A minibinder against a cupin domain from Synergistota

The surface covered by the binder on this cupin domain-containing protein from Synergistota was built mainly of β-strands and their connecting loops. It offered backbone groups for hydrogen bonding, a patch of aromatic and aliphatic side chains, and scattered histidines and acidic residues.

Target sequence: MEQGIVVKNTAELEHSTVGDLCSLAEVLHPKNEKLPFCGFSLSHAEILPHGCTIPHRMMKSSEVYWVIEGSGTLFINGTPVALKKGIAVMVPPSAEQYAVNDSDKILEFLCIVSPPWDKSDEEII

Starting binder, 63 residues: GHHGGRMVYLTKEMLKAFKKNLKAFKKYQKAAKDGDPKDAKKYFKKSEKQDKKLVRLIRKAAQ

Predicted structure:
């Protein structure tokens, strides 16, 4: 039961903040945990009211946004996709993406990146 | 994306471009559903123009 089992509580994780607009925690990543079999990484993110991310792309990895709370818009190659609780969106490799929270509430979501997120794979546009 | 990390506050100018984009895209979707390719192309281009403007504004604010 204990070997190969990793349990995380996002409420107990330290999140990095970028200015006062978002928080992000890497919840599961094979390089941070002993997970050599894991083909993805999982992060927890929040975009504060009236925040938006900088346009970027993952060159090789796909990325899933899975919305926990709030609302917003994810732009994928310029196409707006409405975000609300329960929505899951797959972003294909190399697609330009950015998220906009035009609401008065926090937009909270998980990101699943496969292959696992790597800084060298991310391009700021 | 969680990995980009950098965020900016929506300015009035960004919000205006964002709202124009969504309005144009909604009209594009309606025109496409109605089988009106001329209007669909028109509204898609308007949406695309506003997206490019919004992206430019975000990049400038992130400097």

The binder began with a loop lying against target Leu24, Trp117 and Glu122. Binder residues 6 to 10, which included a short strand, paired with the target backbone at Ile54, Cys52 and His50, and two helices covered the region around target Phe75, Pro80 and Tyr98. Each step below altered the running best, initially this design, and was judged against it. All structures and effects on binding were computed rather than measured, and only experiments could confirm them.

The first step, Phe25Met in the binder's first helix, was predicted to impair binding. Phenylalanine had rested against target Thr79 and Pro80, whereas methionine reached only the proline. Aromatic rings stack well on proline, and a flexible chain was probably a poor substitute for that flat face. Phe25 was retained.

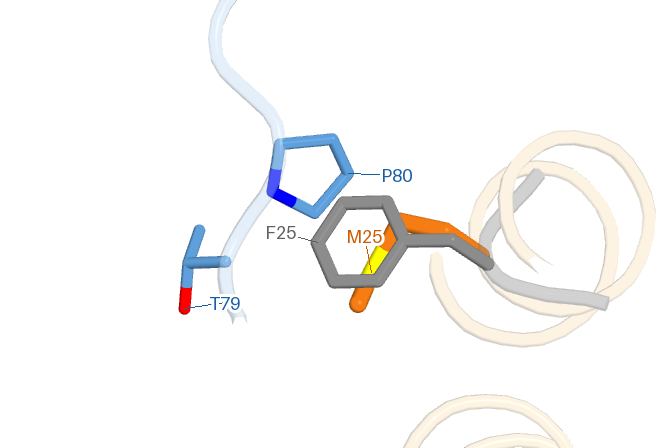
Phe25Met beside target Thr79 and Pro80, with the old side chain in gray, the new one in orange and target residues in blue. Only one of the repeated predictions is pictured each time, with dashes for its possible hydrogen bonds; some don't hold up in repeat predictions, and the text doesn't count them.

Leu22Asn, a turn earlier in the same helix, was expected to give a weaker binder. The leucine had made nonpolar contact with target Pro80, while asparagine only grazed that residue and nearby Thr73 and Phe75. Binder Met7 picked up a contact with target Val18, but this apparently did not offset the loss, and the mutation was dropped.

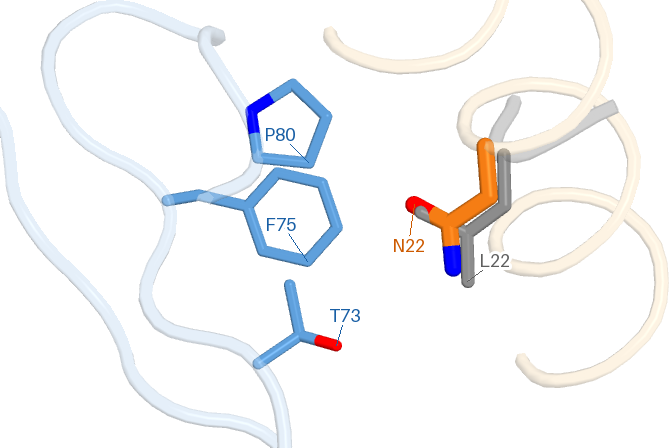
Leu22Asn with target Thr73, Phe75 and Pro80.

The next step combined Gly4His in the opening loop with Phe18Val in the first helix, and the pair was predicted to be damaging. Gly4 had formed a backbone hydrogen bond to target Glu122; histidine lost it and merely brushed target Val18. Phe18 had spanned target Thr73, Phe75, Val100 and Asp102, of which the smaller valine kept only Phe75, although binder Leu15 now leaned on Asp102. Either mutation could have been responsible, and neither was kept.

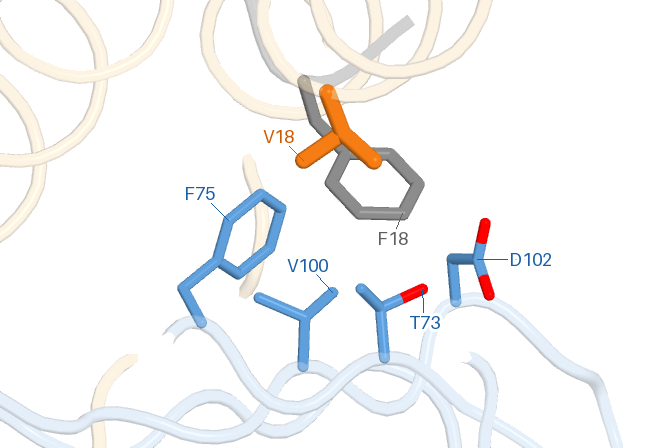
Phe18Val with target Thr73, Phe75, Val100 and Asp102.

With Leu22Gln, binding was again predicted to be impaired. Glutamine is longer than asparagine, yet it too made only glancing contact with target Thr73, Phe75 and Pro80. Together the two amides suggested that reach alone was not the problem, and that this site beside the proline preferred the nonpolar leucine, which stayed.

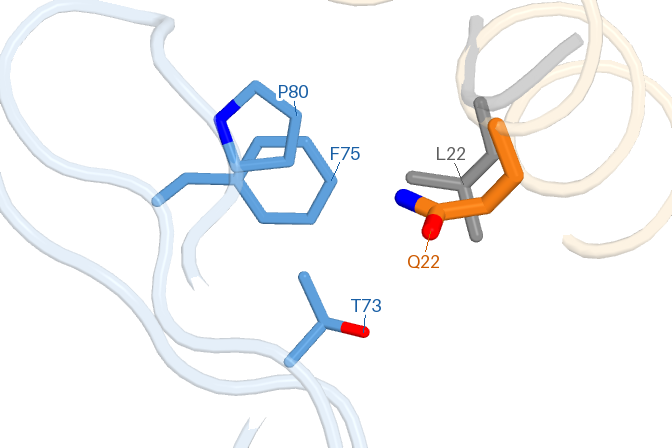
Leu22Gln with target Thr73, Phe75 and Pro80.

Leu10Phe, in the loop just after the binder's strand, was expected to produce a much weaker binder. The backbone hydrogen bond to target His50 survived, as did contacts with His50, Cys52 and Val100, but the contact with target Asp102 disappeared. So modest a change hardly explained the size of the penalty; the rigid ring may have fitted badly in a space suited to leucine. The running best was unchanged.

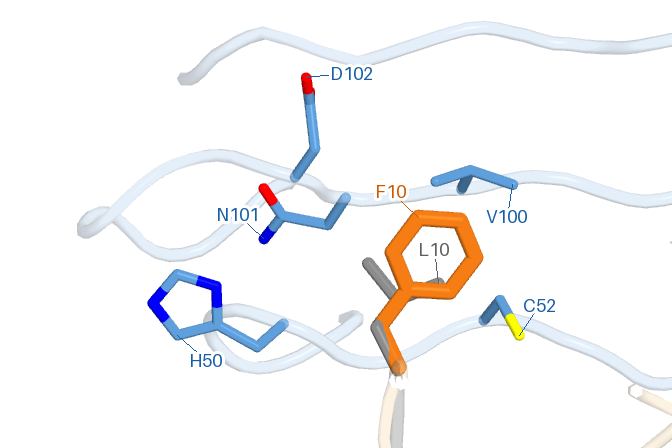
Leu10Phe among target His50, Cys52, Val100, Asn101 and Asp102.

Phe18Arg was predicted to be severely damaging. Arginine formed a hydrogen bond to target Thr73 and a salt bridge with Asp102, but gave up the ring's broad contact with the patch containing target Phe75 and Val100. Elsewhere, binder Asp51 came close to the like charge of target Glu96, and binder Tyr9 left target His50. The new polar bonds seemed unable to repay the loss of buried nonpolar surface, and Phe18 remained.

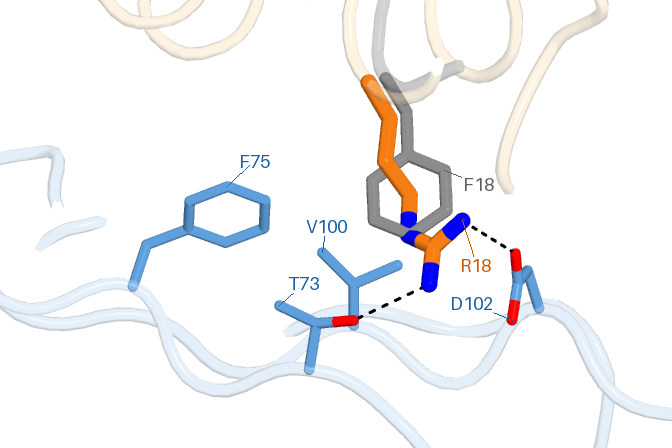
Phe18Arg with target Thr73, Phe75, Val100 and Asp102.

Leu15Arg, also in the first helix, was predicted to improve binding. Leucine had scarcely reached target Asp102, whereas the longer, positively charged arginine formed a salt bridge with it. The partner was the same as in the preceding step, but here the charge pair displaced no substantial contact, which probably made the difference. This design became the running best.

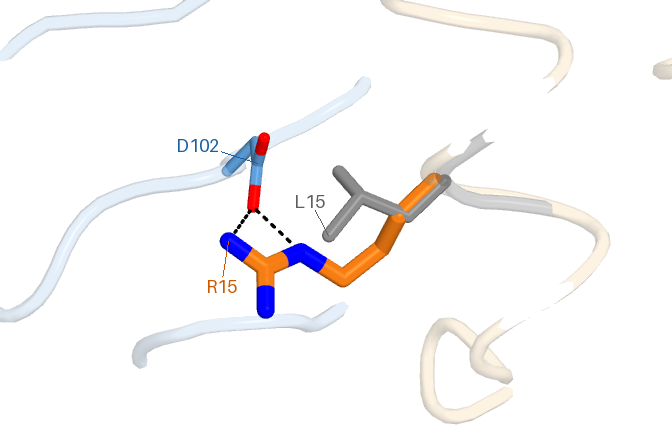
Leu15Arg beside target Asp102.

On that background, Leu10Tyr was predicted to impair binding greatly. Tyrosine preserved the backbone bond to target His50 and contacts with His50, Val100 and Asp102, but lost Cys52. Binder Arg15 gained a hydrogen bond to target His50, while binder His3 and Tyr9 parted from target Thr53 and His50, respectively. Since phenylalanine and tyrosine had lost different contacts, their shared bulk was the likelier cause. Leu10 was kept.

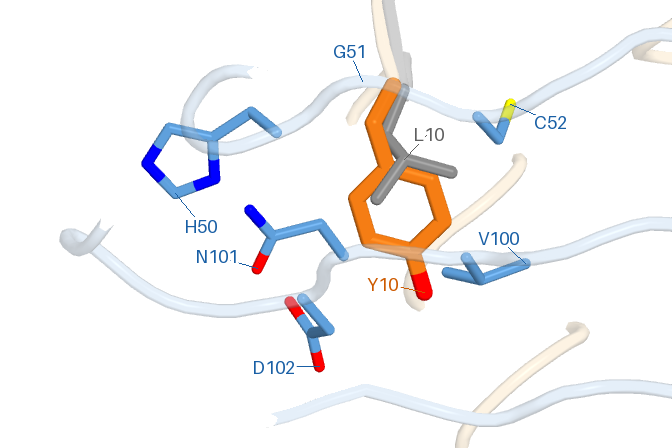
Leu10Tyr among target His50, Gly51, Cys52, Val100, Asn101 and Asp102.

Asn21Ser, in the first helix, was predicted to be tolerated, with binding essentially unchanged. Both side chains lay at the fringe of target Phe75, so exchanging one small polar residue for another appeared to put little at stake. The mutation was not carried forward.

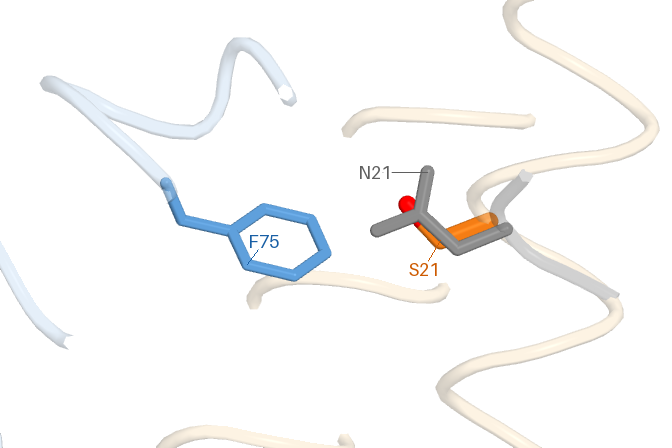
Asn21Ser beside target Phe75.

In the binder's strand, Met7Gln was expected to yield a stronger binder. Methionine had fitted against target Leu21, Cys22, Ile47, Cys52 and Thr53. Glutamine held these contacts and added hydrogen bonds to the target backbone at Leu21, Glu46 and Leu48. Binder Arg6 also met target Val18, while binder His3 lost target Thr53 and His56, and binder Tyr9 lost target His50. An amide of similar length to methionine probably filled the same space while satisfying the backbone groups around it. Gln7 joined Arg15 in the running best.

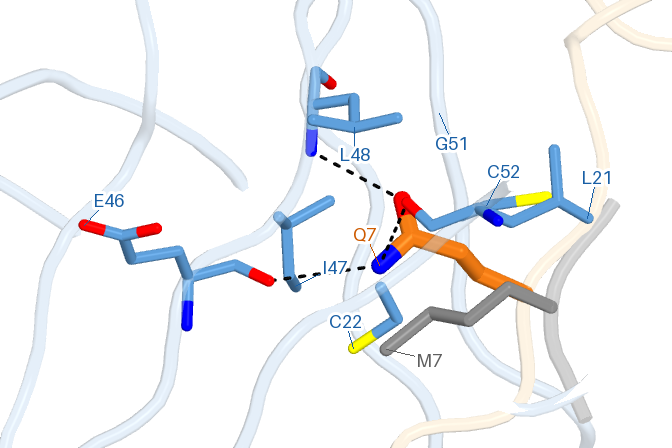
Met7Gln among target Leu21, Cys22, Glu46, Ile47, Leu48, Gly51 and Cys52.

The following step, Gln7Asn, was predicted to be damaging. With the same amide on a chain one methylene shorter, asparagine still touched target Leu21, Cys22 and Cys52, but lost Ile47, Thr53 and the hydrogen bonds to the target backbone. Binder Arg6 and Ala62 also lost contacts, although Arg15 gained a bond to target His50. The amide apparently needed the full reach of glutamine, which was retained.

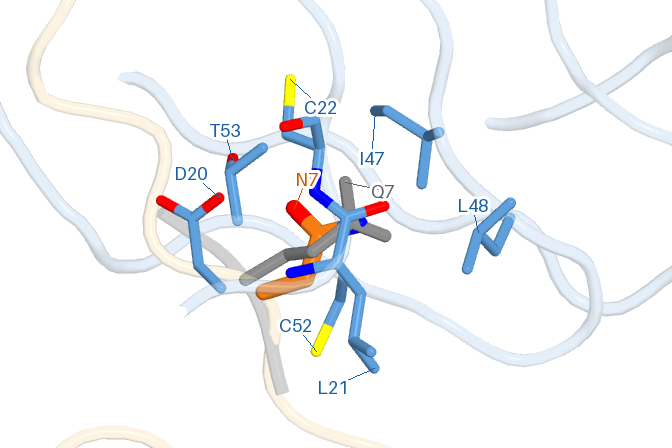
Gln7Asn among target Asp20, Leu21, Cys22, Ile47, Leu48, Cys52 and Thr53.

His3Tyr, in the opening loop, gave what was expected to be a weaker binder. Both residues made a backbone hydrogen bond to target Glu122, but histidine had lain against target Trp117, whereas tyrosine settled against His56, Glu122 and Ile124. These contacts offered no clear reason for the decline, and the mutation was set aside.

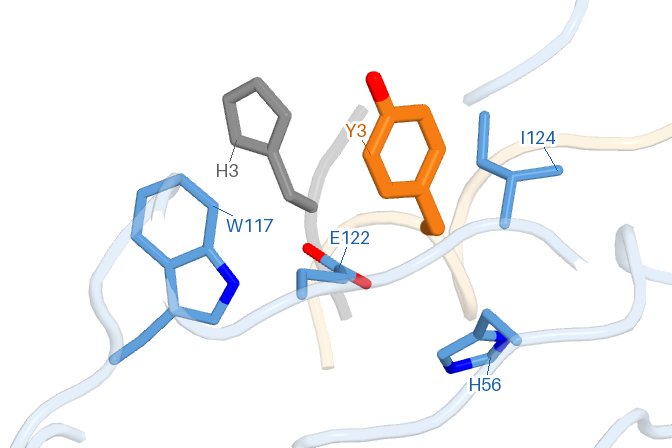
His3Tyr with target His56, Trp117, Glu122 and Ile124.

Leu10Arg was then paired with Asp51Val in the second helix, a combination predicted to be highly damaging. The variant could not be placed reliably on the target, so its contacts were unknown. Previously, Leu10 had nestled among target His50, Cys52, Val100 and Asp102, and Asp51 had touched target Gly78 and hydrogen-bonded to Tyr98. A long, charged residue in the leucine site and the loss of that bond were both plausible causes, but could not be separated. Both mutations were discarded.

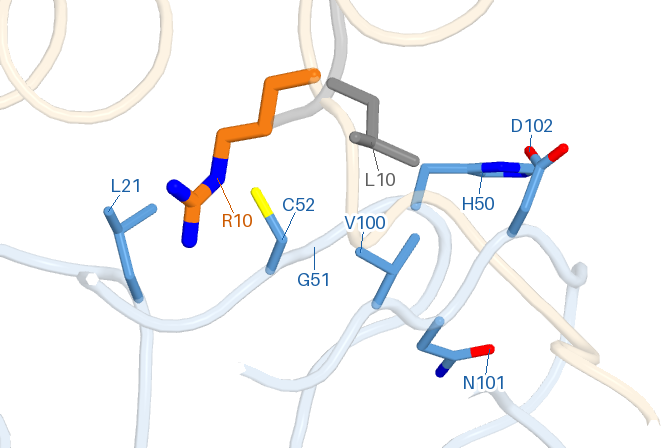
Leu10Arg laid onto the earlier design's pose, with target Leu21, His50, Gly51, Cys52, Val100, Asn101 and Asp102.

His3Ala and Gly5Met, made together in the opening loop, were predicted to be advantageous. Alanine kept the backbone bond to target Glu122 and traded contact with target Trp117 for Ile124. Gly5 had only skimmed target Cys22, whereas methionine reached target Leu24, Tyr65 and Phe109 and bonded through its backbone to Ser23. Binder Gly4 added a backbone hydrogen bond to target His56. Filling a nonpolar site that glycine could not occupy was a reasonable explanation, though neither mutation was tested alone. Both entered the running best.

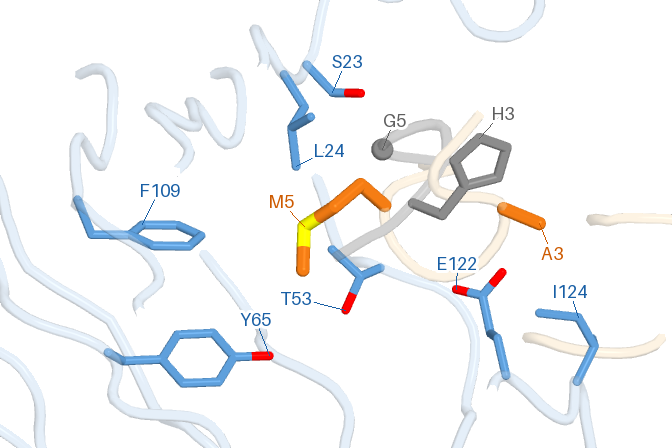
Gly5Met and His3Ala with target Ser23, Leu24, Thr53, Tyr65, Phe109, Glu122 and Ile124.

Phe25Tyr left predicted binding about the same. Tyrosine stayed against target Pro80 but lost Thr79, and binder Asp51 drew away from target Gly78. Methionine had also lost Thr79 and had fared worse, which suggested that an aromatic face against the proline mattered more than the threonine contact. The running best kept phenylalanine.

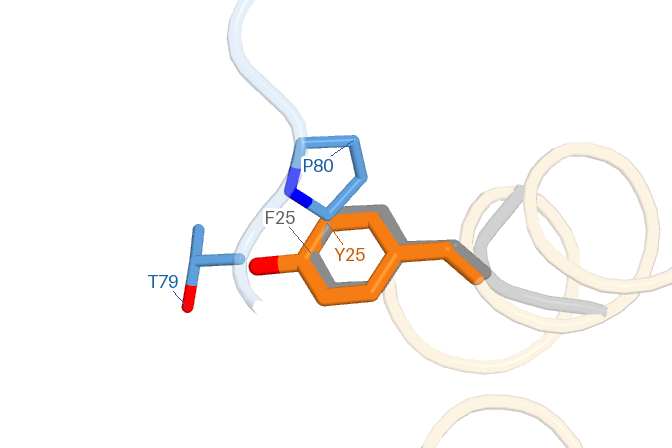
Phe25Tyr beside target Thr79 and Pro80.

Tyr9Arg, in the strand, was expected to make neither a stronger nor a weaker binder. Tyrosine had leaned on target Leu21, while arginine only brushed target Pro49 and His50. The ring's contact therefore seemed to contribute little, but with nothing gained, the mutation was not adopted.

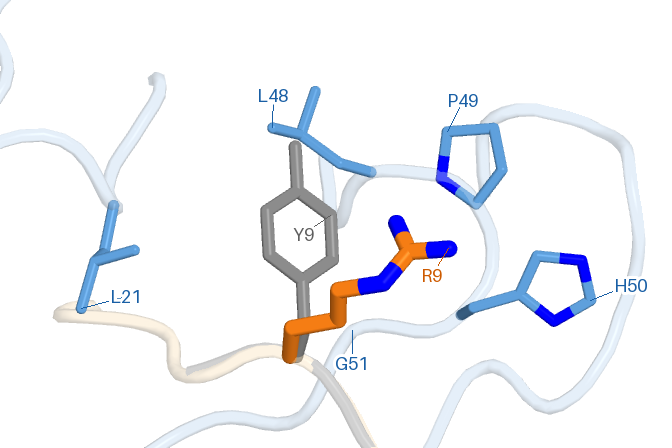
Tyr9Arg with target Leu21, Leu48, Pro49, His50 and Gly51.

His2Arg, near the binder's amino terminus, was predicted to be neutral. Histidine had touched target Leu24, Glu26 and Trp117 and hydrogen-bonded to Glu26. Arginine kept Leu24 and Trp117, formed a salt bridge with Glu26 and bonded to target Ser43, while binder Arg6 lost target Val18. The costs of desolvating and ordering a long charged chain may have cancelled the new bonds. His2 stayed.

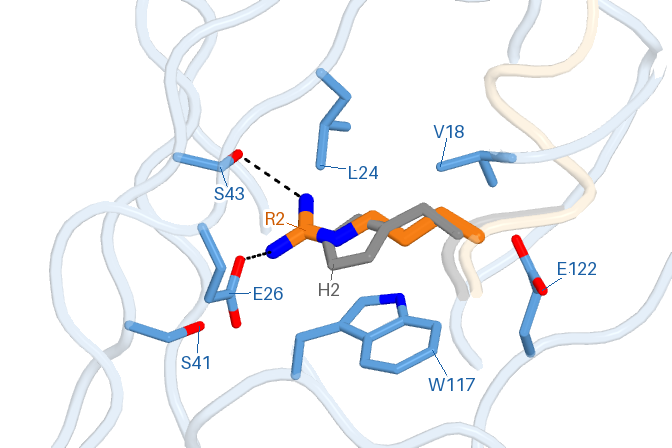
His2Arg among target Val18, Leu24, Glu26, Ser41, Ser43, Trp117 and Glu122.

The best design overall carried His3Ala, Gly5Met, Met7Gln and Leu15Arg. It was expected to be a much stronger binder than the starting design, and its interface was modelled with confidence.

Final binder: GHAGMRQVYLTKEMRKAFKKNLKAFKKYQKAAKDGDPKDAKKYFKKSEKQDKKLVRLIRKAAQ

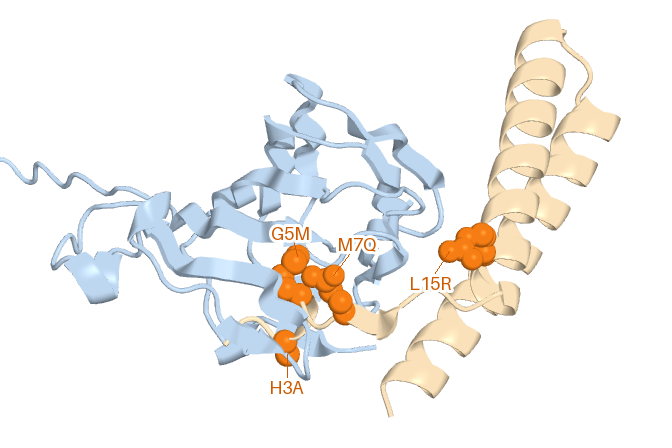
The final complex, with the target in pale blue, the binder in pale orange and side chains that differ from the start as orange spheres.

The predictions favored a binder that paired its backbone with target His50, Cys52 and Ile54 and placed closely fitted side chains along that stretch. At binder position 7, this meant glutamine, long enough to bond to the backbone of target Glu46 and Leu48; at position 10, it meant leucine against target Cys52 and Val100. The first helix did best with arginine at 15 facing target Asp102, phenylalanine at 18 over target Phe75 and Val100, and leucine at 22 and an aromatic ring at 25 beside target Pro80. In the opening loop, alanine at 3 and methionine at 5 were favored as a pair. Binder Leu54, Val55 and Ile58 covered target Tyr98, but were never varied.

The predictions weighed most heavily against aromatic residues at binder position 10, arginine at 18, and the combination of Leu10Arg with Asp51Val. They also disfavored amides at 22, methionine at 25, a shortened amide at 7 and tyrosine at 3, while positions 2, 9 and 21 tolerated the substitutions tried. New polar bonds were predicted to help where they left the existing nonpolar contacts at that position intact, and even then not at every site.